# A nanobody loop against a helix and strand of 3-dehydroquinate dehydratase

An asparagine, a polar residue set among the leucines of a helix, is the most distinctive feature of the site examined here on *Paenibacillus* 3-dehydroquinate dehydratase. Beside that helix runs the strand that begins the target chain. The binder is a nanobody of 121 residues. Every structure and outcome described here is computed, and none has been measured.

Target sequence: MKTMISLQNKIIPVYLNESNNKKALDKLGEVLNRKLETGKTAVKNCIRSLISVEISGSEATLHAINEKDTLTISLY

Starting nanobody: EVQLVESGGGLVQAGGSLRLSCAASGRTSSIYDIGWFRQAPGKERTFVARIEWSGGSTYYADSVKGRFTISRDNAKNTVYLQMNSLKPEDTAIYYCAASTTYGGVLIWSYWGQGTQVTVSS

Numbering is sequential along each chain and follows no antibody scheme. Residues numbered 100 or above are the binder's, and lower numbers are the target's unless marked otherwise. The helix spans Leu25 to Glu37, including the asparagine, Asn33, and the strand spans Lys2 to Leu7. Each design is built on the template, the best sequence so far, and compared with it. Swaps lie in the binder's CDR3 loop unless noted.

## The flanks of CDR3

The starting nanobody has no reliably predicted placement on the target, so the residues replaced in p.Thr101Trp + p.Ser109Thr have no known partners. This design ranks worse and is dropped. It too lacks a settled placement, leaving no contacts to explain the result.

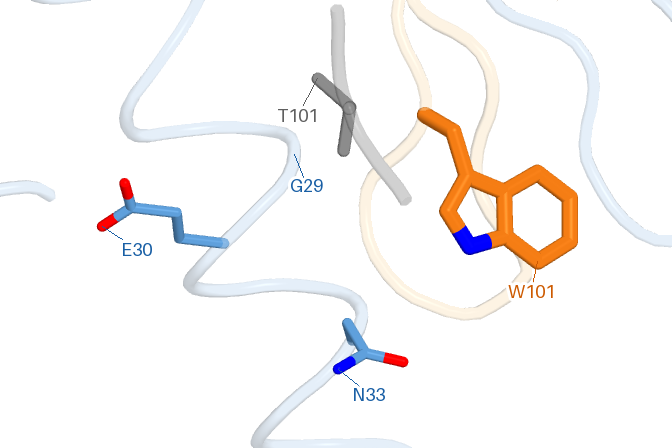
The p.Thr101Trp swap near Gly29, Glu30 and Asn33, with the old side chain gray, the new one orange and target residues blue. Dashes in these pictures mark polar contacts in a single prediction; some don't hold up in repeat predictions, and the text doesn't count them.

Two small hydroxyl residues, again without known partners, change in p.Thr100Lys + p.Ser109Lys. The pair ranks better and becomes the template. The nanobody now takes a defined position, with both lysines forming salt bridges to Asp26 and Lys109 also lying against Lys22. Charge pairing probably helps locate the loop, though neither swap is tested alone.

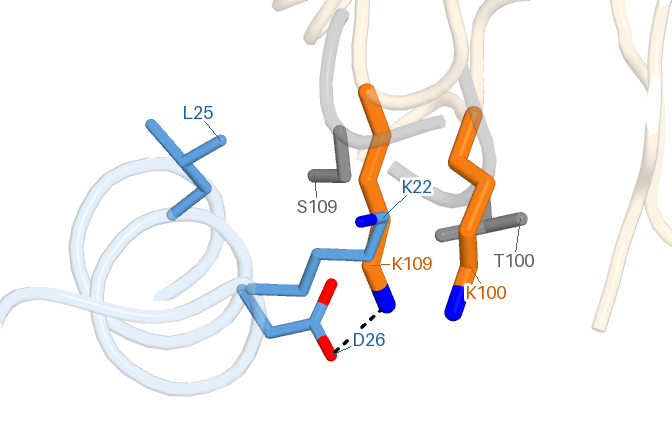
The p.Thr100Lys and p.Ser109Lys swaps with Lys22, Leu25 and Asp26.

## Between helix and strand

In this template, Tyr102 hydrogen-bonds to Asp26 and rests on Asp26, Gly29 and Glu30. Leu106 lies against Ser6 and pairs with it backbone to backbone, while Ile107 touches Ile5, Leu25 and Gly29. Changing all three, p.Tyr102Glu + p.Leu106Phe + p.Ile107Leu, comes out far behind in the prediction. No dependable arrangement remains. A glutamate facing two acidic residues is a plausible cause, but the other swaps may contribute.

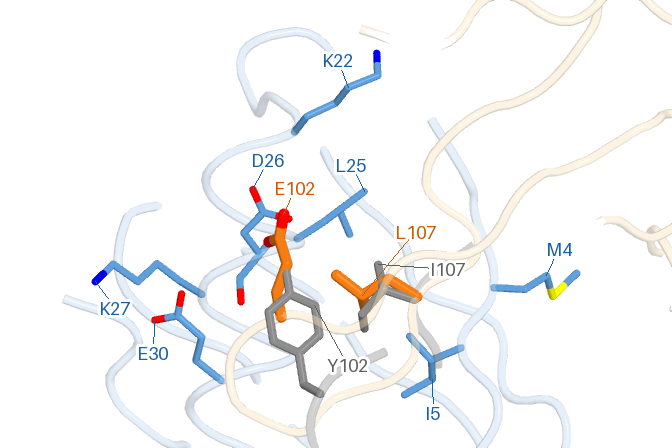
The p.Tyr102Glu and p.Ile107Leu swaps, overlaid on the template's pose, near Ile5, Leu25, Asp26 and Glu30.

The design p.Val105Asn + p.Leu106Ile + p.Ile107Leu alters the same neighbors of Ser6 and Ile5, along with the valine that meets Leu32 and Asn33. It ranks far worse. Its placement becomes uncertain, perhaps because a polar amide suits Leu32 poorly or because the leucine isomers fit differently.

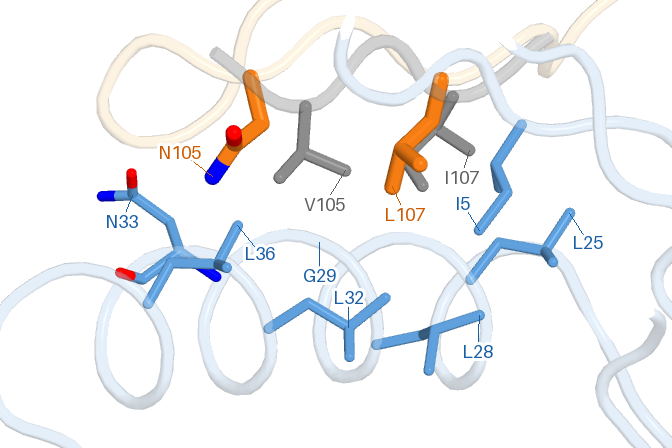
The p.Val105Asn and p.Ile107Leu swaps, overlaid on the template's pose, near Ile5, Leu25, Leu32 and Asn33.

A single swap, p.Leu106Glu, changes the residue paired with Ser6. It is predicted to stabilize the complex greatly and is carried forward. Glu106 keeps both the backbone bond and the contact with Ser6. Elsewhere, the Gly104 backbone gains a hydrogen bond to Asn33, and Lys100 loses its salt bridge. These shifts hardly explain so large a gain; possibly the position is partly exposed and prefers a polar side chain.

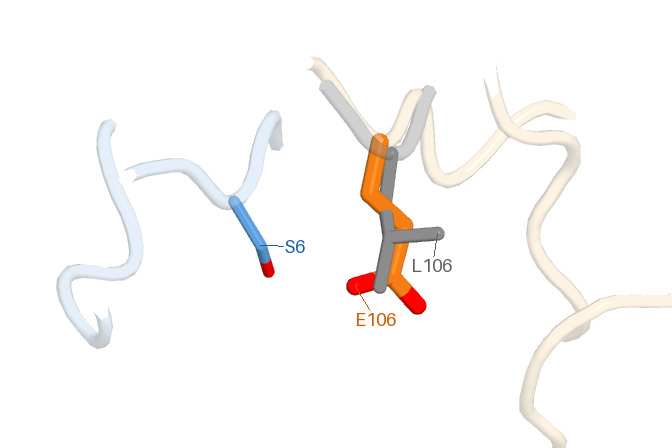
The p.Leu106Glu swap beside Ser6.

The swaps p.Ile34Met + p.Gly104Ala replace a binder CDR1 residue with no consistent target contact and the glycine bonded to Asn33. The design comes out behind in the prediction. Ala104 keeps that bond and the binder's Met34 gains no steady partner, so the contacts offer no explanation.

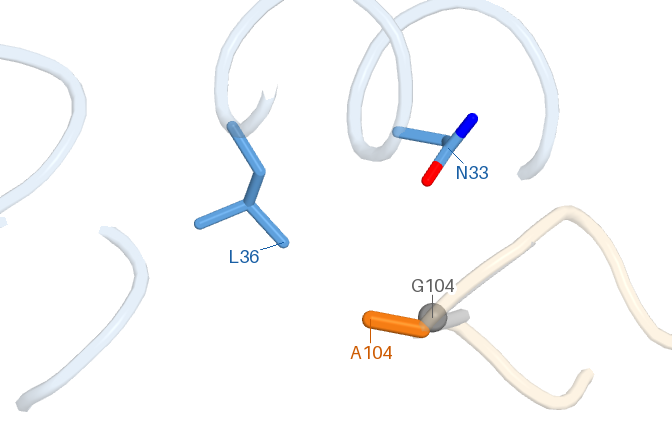
The p.Gly104Ala swap near Asn33 and Leu36.

With p.Glu106Ser, the side chain lying against Ser6 becomes short and neutral. The design ranks about level with the template, which keeps its glutamate. Ser106 retains only the backbone bond, while Lys100 regains Asp26, the Tyr102 backbone bonds to Asn33, and Ile107 reaches Leu28. Neither length nor negative charge appears essential at 106.

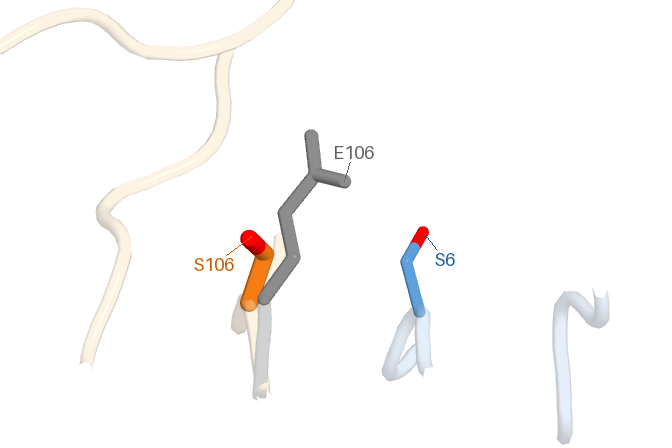
The p.Glu106Ser swap beside Ser6.

## The helix face

Gly103 only grazes Asn33, and p.Gly103Val gives it a branched side chain. This swap is predicted to destabilize the complex. The valine makes no better contact than the glycine did, so the cost may lie in restricting the loop's backbone.

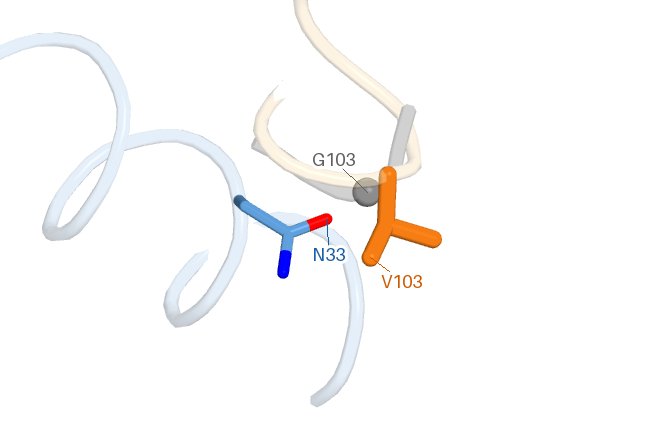
The p.Gly103Val swap near Asn33.

In p.Val105Asn + p.Ile107Tyr + p.Lys109Asp, the old residues are the valine on Leu32 and Asn33, the isoleucine between Ile5 and Leu25, and the lysine that meets Lys22 and Asp26. The result ranks far worse. The prediction no longer settles on a complex. Aspartate would be expected to repel Asp26, and both other swaps disturb nonpolar contacts, so no single cause can be assigned.

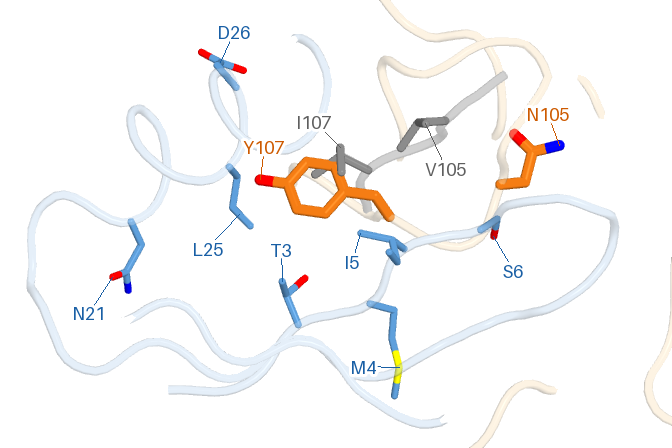
The p.Val105Asn and p.Ile107Tyr swaps, overlaid on the template's pose, near Ile5, Ser6, Leu25 and Asp26.

Two rings are replaced in p.Tyr102Ile + p.Tyr110Leu, one covering Asp26, Gly29 and Glu30, the other touching Lys22. The design falls far behind in the prediction, and its position on the target is undefined. Gly29 has no side chain and leaves a flat patch on the helix, which a ring probably covers better than a branched chain. The loss of Tyr110 may also matter.

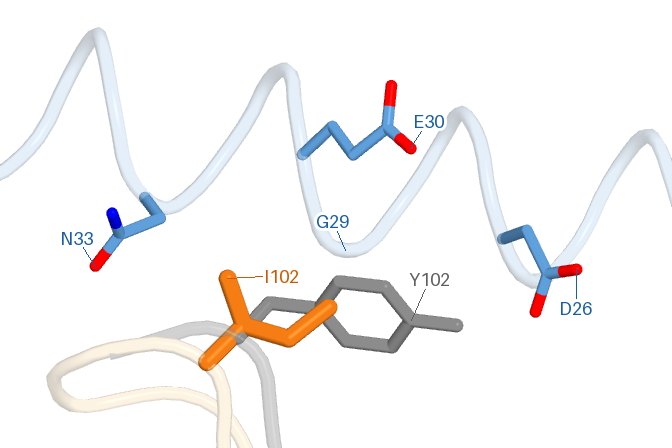
The p.Tyr102Ile swap with Asp26, Gly29, Glu30 and Asn33.

The pair p.Tyr102His + p.Gly103Arg changes that same ring over Gly29 and the glycine at the fringe of Asn33. It ranks far worse, with no trustworthy placement. Histidine may be too small or polar for the patch, and arginine, like valine before it, may hinder a turn that favors glycine.

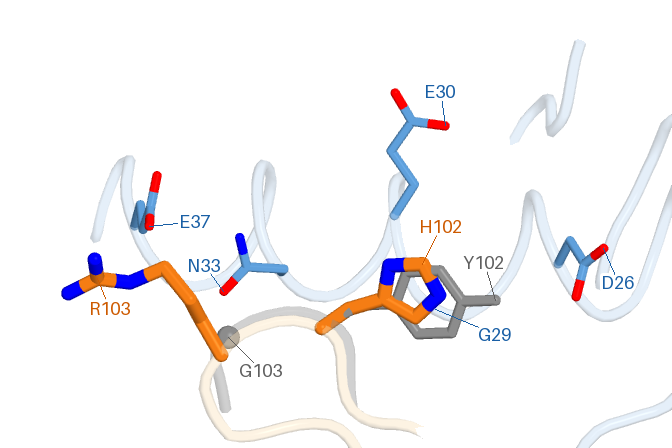
The p.Tyr102His and p.Gly103Arg swaps near Asp26, Glu30, Asn33 and Glu37.

Adding one methyl group, p.Val105Ile enlarges the residue that rests on Leu32 and Asn33. The design comes out behind in the prediction. Ile105 keeps those partners and also reaches Leu7 and Leu36, so wider contact brings no benefit here. The space may simply fit valine better.

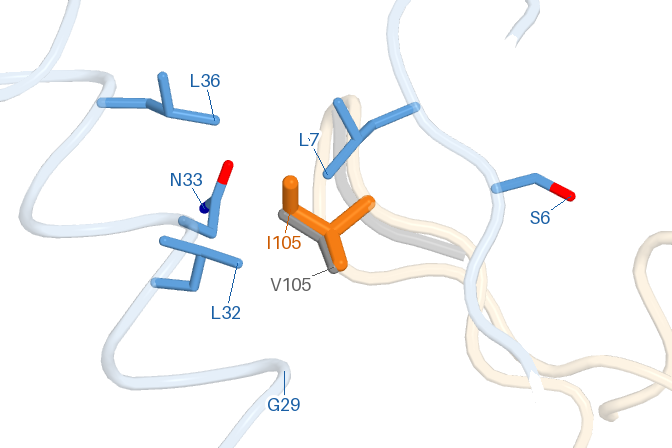
The p.Val105Ile swap among Leu7, Leu32, Asn33 and Leu36.

The design p.Val105Pro + p.Glu106Phe changes this valine together with the glutamate paired to Ser6. A large destabilization of the complex is predicted, and the binder's position is unresolved. Proline could distort the backbone just before the strand pairing, while phenylalanine puts a bulky nonpolar group where polar ones have done well.

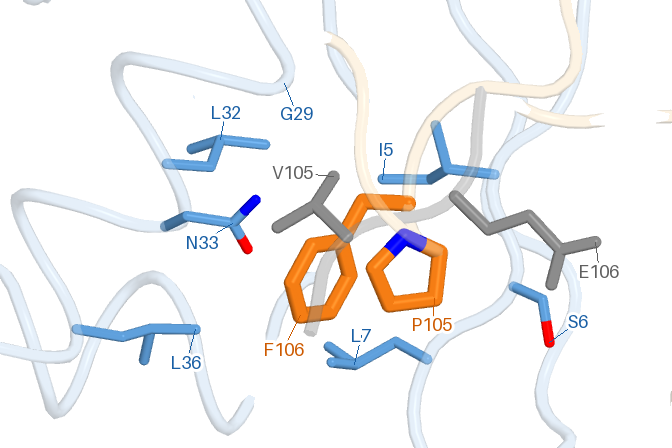
The p.Val105Pro and p.Glu106Phe swaps near Ser6, Leu7, Leu32 and Asn33.

In p.Tyr102Phe + p.Gly104Asn + p.Glu106Gln, the old residues are hydrogen-bonded to Asp26, Asn33 and Ser6, respectively. The design ranks better and takes over as the template. Phe102 gives up the bond to Asp26 but covers the same patch, and its backbone bonds to Asn33. Asn104 adds a side-chain hydrogen bond to Asn33 alongside the backbone one, and Gln106 keeps the backbone pairing with Ser6. Lys100 recovers its salt bridge, while Tyr110 leaves Lys22. Fuller hydrogen bonding to Asn33 is a reasonable explanation, although the credit belongs to the swaps jointly.

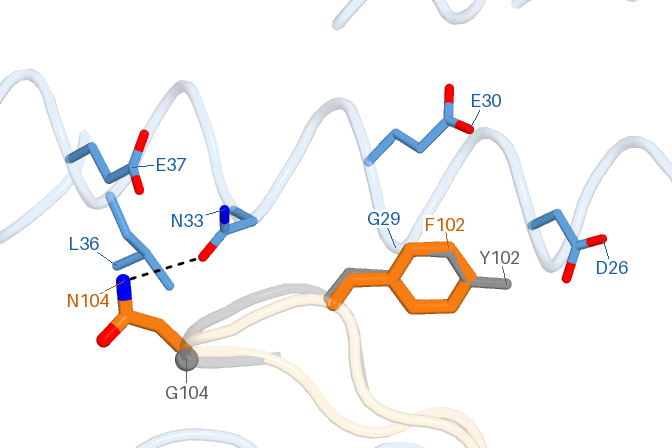
The p.Tyr102Phe and p.Gly104Asn swaps with Asp26, Gly29, Glu30 and Asn33.

## The groove and the strand edge

Val105 and Ile107 sit in the groove between helix and strand, against Leu32 and against Ile5 and Leu25, with Gln106 bonded to Ser6 between them. Replacing all three, p.Val105Ser + p.Gln106Tyr + p.Ile107Asn, ranks far worse. No reliable complex is modelled, probably because polar groups now face the nonpolar groove, though the ring at 106 may add to the loss.

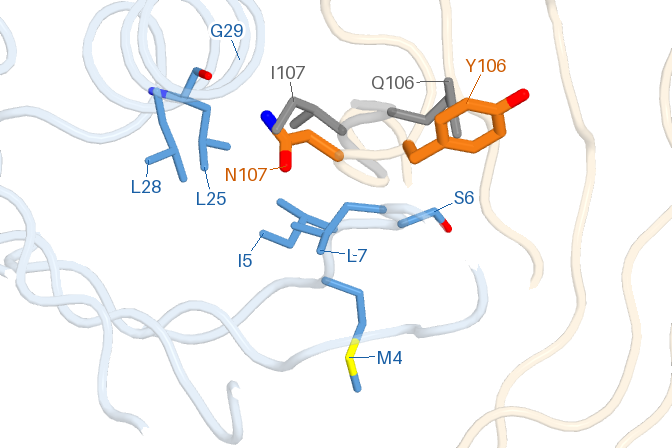
The p.Gln106Tyr and p.Ile107Asn swaps, overlaid on the template's pose, near Ile5, Ser6, Leu25 and Gly29.

The same three residues, with the same partners, change in p.Val105Leu + p.Gln106Leu + p.Ile107Val. This design comes out behind in the prediction. Leu105 touches Ile5, Leu7, Gly29 and Leu32, Leu106 stays paired with Ser6, and Val107 no longer reaches Gly29. The backbone bonds from Phe102 and Asn104 to Asn33 disappear, as does the contact of binder Phe37 with Ile11, although Phe102 now leans on Asn33 and Tyr110 on Lys22. Nonpolar replacements seem able to hold the loop in the groove while shifting its fit.

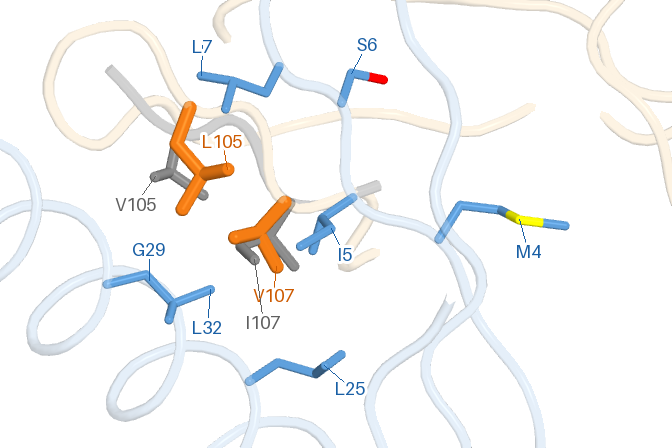
The p.Val105Leu and p.Ile107Val swaps among Ile5, Leu7, Leu25, Gly29 and Leu32.

The combination p.Phe102Tyr + p.Asn104Gly + p.Val105Ile alters three residues that all contact Asn33, restoring the original side chains at 102 and 104. It is predicted to destabilize the complex severely. Tyr102 bonds to Asp26 again, Ile105 extends to Leu36 and Gln106 rests against Ser6, but Gly104 only brushes the target. Neither 102 nor 104 now hydrogen-bonds to Asn33, which probably compounds the cost of isoleucine seen earlier.

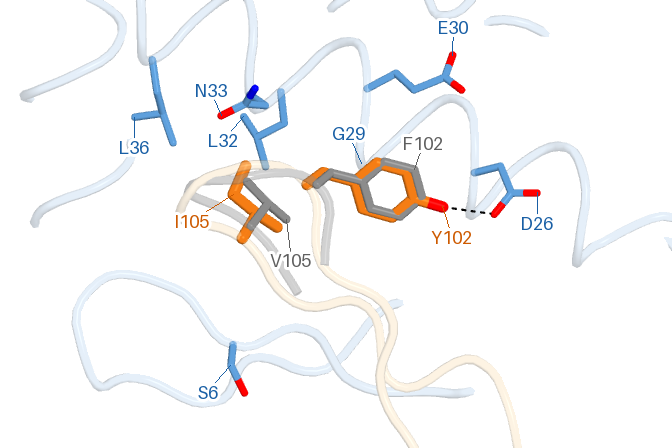
The p.Phe102Tyr and p.Val105Ile swaps with Asp26, Gly29, Leu32, Asn33 and Leu36.

Trp108 lies on Met4 and Ile5, makes backbone hydrogen bonds with Thr3 and Met4, and bonds to Ser6 through its side chain. In p.Asn104Gln + p.Gln106Thr + p.Trp108Tyr, it changes along with the partners of Asn33 and Ser6. The design ranks far worse. The swapped residues keep their backbone bonds, but the side-chain bonds to Asn33 and Ser6 are lost. Gln104 touches Leu36 and the Val105 backbone bonds to Asn33, while Lys100 and Phe102 leave Asp26 and binder Arg45 leaves Met4. The exact reach of the asparagine and the indole may matter, though neither is tested separately.

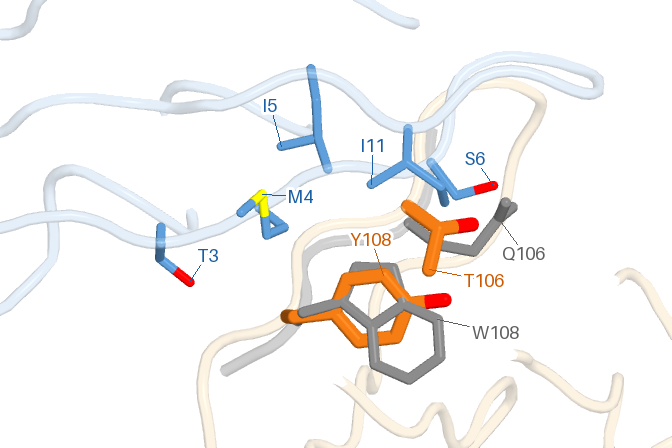
The p.Gln106Thr and p.Trp108Tyr swaps along Thr3, Met4, Ile5 and Ser6.

Larger side chains replace the ring over Gly29, the valine on Leu32 and the isoleucine between Ile5 and Leu25 in p.Phe102Tyr + p.Val105Ile + p.Ile107Trp. The design comes out far behind in the prediction. Ile105 spreads across the groove, Trp107 bonds to Thr3 and reaches Asp26, and binder Arg50 bonds to Asn9. However, Tyr102 no longer touches Asp26 and Trp111 loses its bond to Thr3. The added bulk probably displaces neighboring contacts.

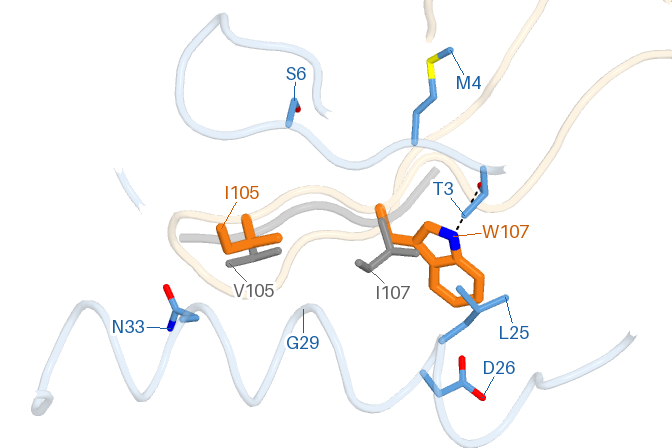
The p.Val105Ile and p.Ile107Trp swaps near Thr3, Leu25, Asp26, Gly29 and Asn33.

## The assembled interface

The best design overall carries p.Thr100Lys + p.Tyr102Phe + p.Gly104Asn + p.Leu106Gln + p.Ser109Lys. It ranks far better than the starting nanobody, and its interface is predicted with confidence.

Final nanobody: EVQLVESGGGLVQAGGSLRLSCAASGRTSSIYDIGWFRQAPGKERTFVARIEWSGGSTYYADSVKGRFTISRDNAKNTVYLQMNSLKPEDTAIYYCAASKTFGNVQIWKYWGQGTQVTVSS

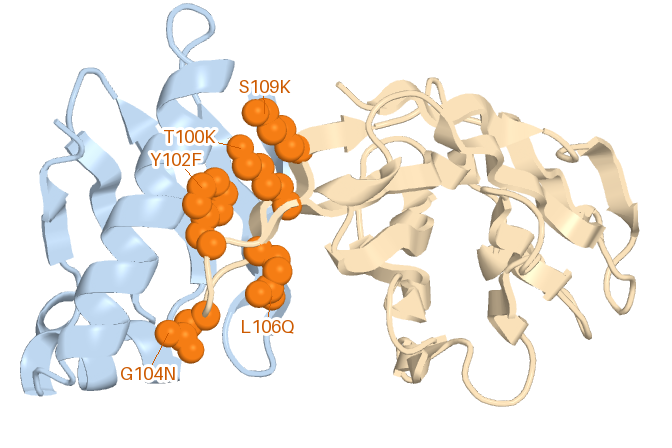
The whole final complex, with the target pale blue, the binder pale orange and side chains that differ from the start as orange spheres.

The predictions favor a CDR3 that pairs with the strand while lying along the helix. On the helix, they favor lysines at 100 and 109 beside Asp26, phenylalanine at 102 over Gly29, glycine at 103, and asparagine at 104 bonded to Asn33. The groove is best filled by valine at 105 and isoleucine at 107. On the strand, position 106 works through its backbone and does well with glutamate, serine or glutamine, while Trp108 contacts Thr3 through Ser6. The binder's framework, untested by these swaps, completes the modelled interface: its Phe37, Arg45 and Trp111 meet Met4, its Phe37 and Phe47 meet Ile11, and its Glu44 pairs with Lys2.

The predictions disfavor acidic residues facing Asp26, polar or oversized residues in the groove, bulky nonpolar residues at 106, and replacement of Gly103 or Trp108. Most of these cautions rest on combined swaps, but the single swaps at 103 and 105 both suggest that this site rewards close fit over added bulk.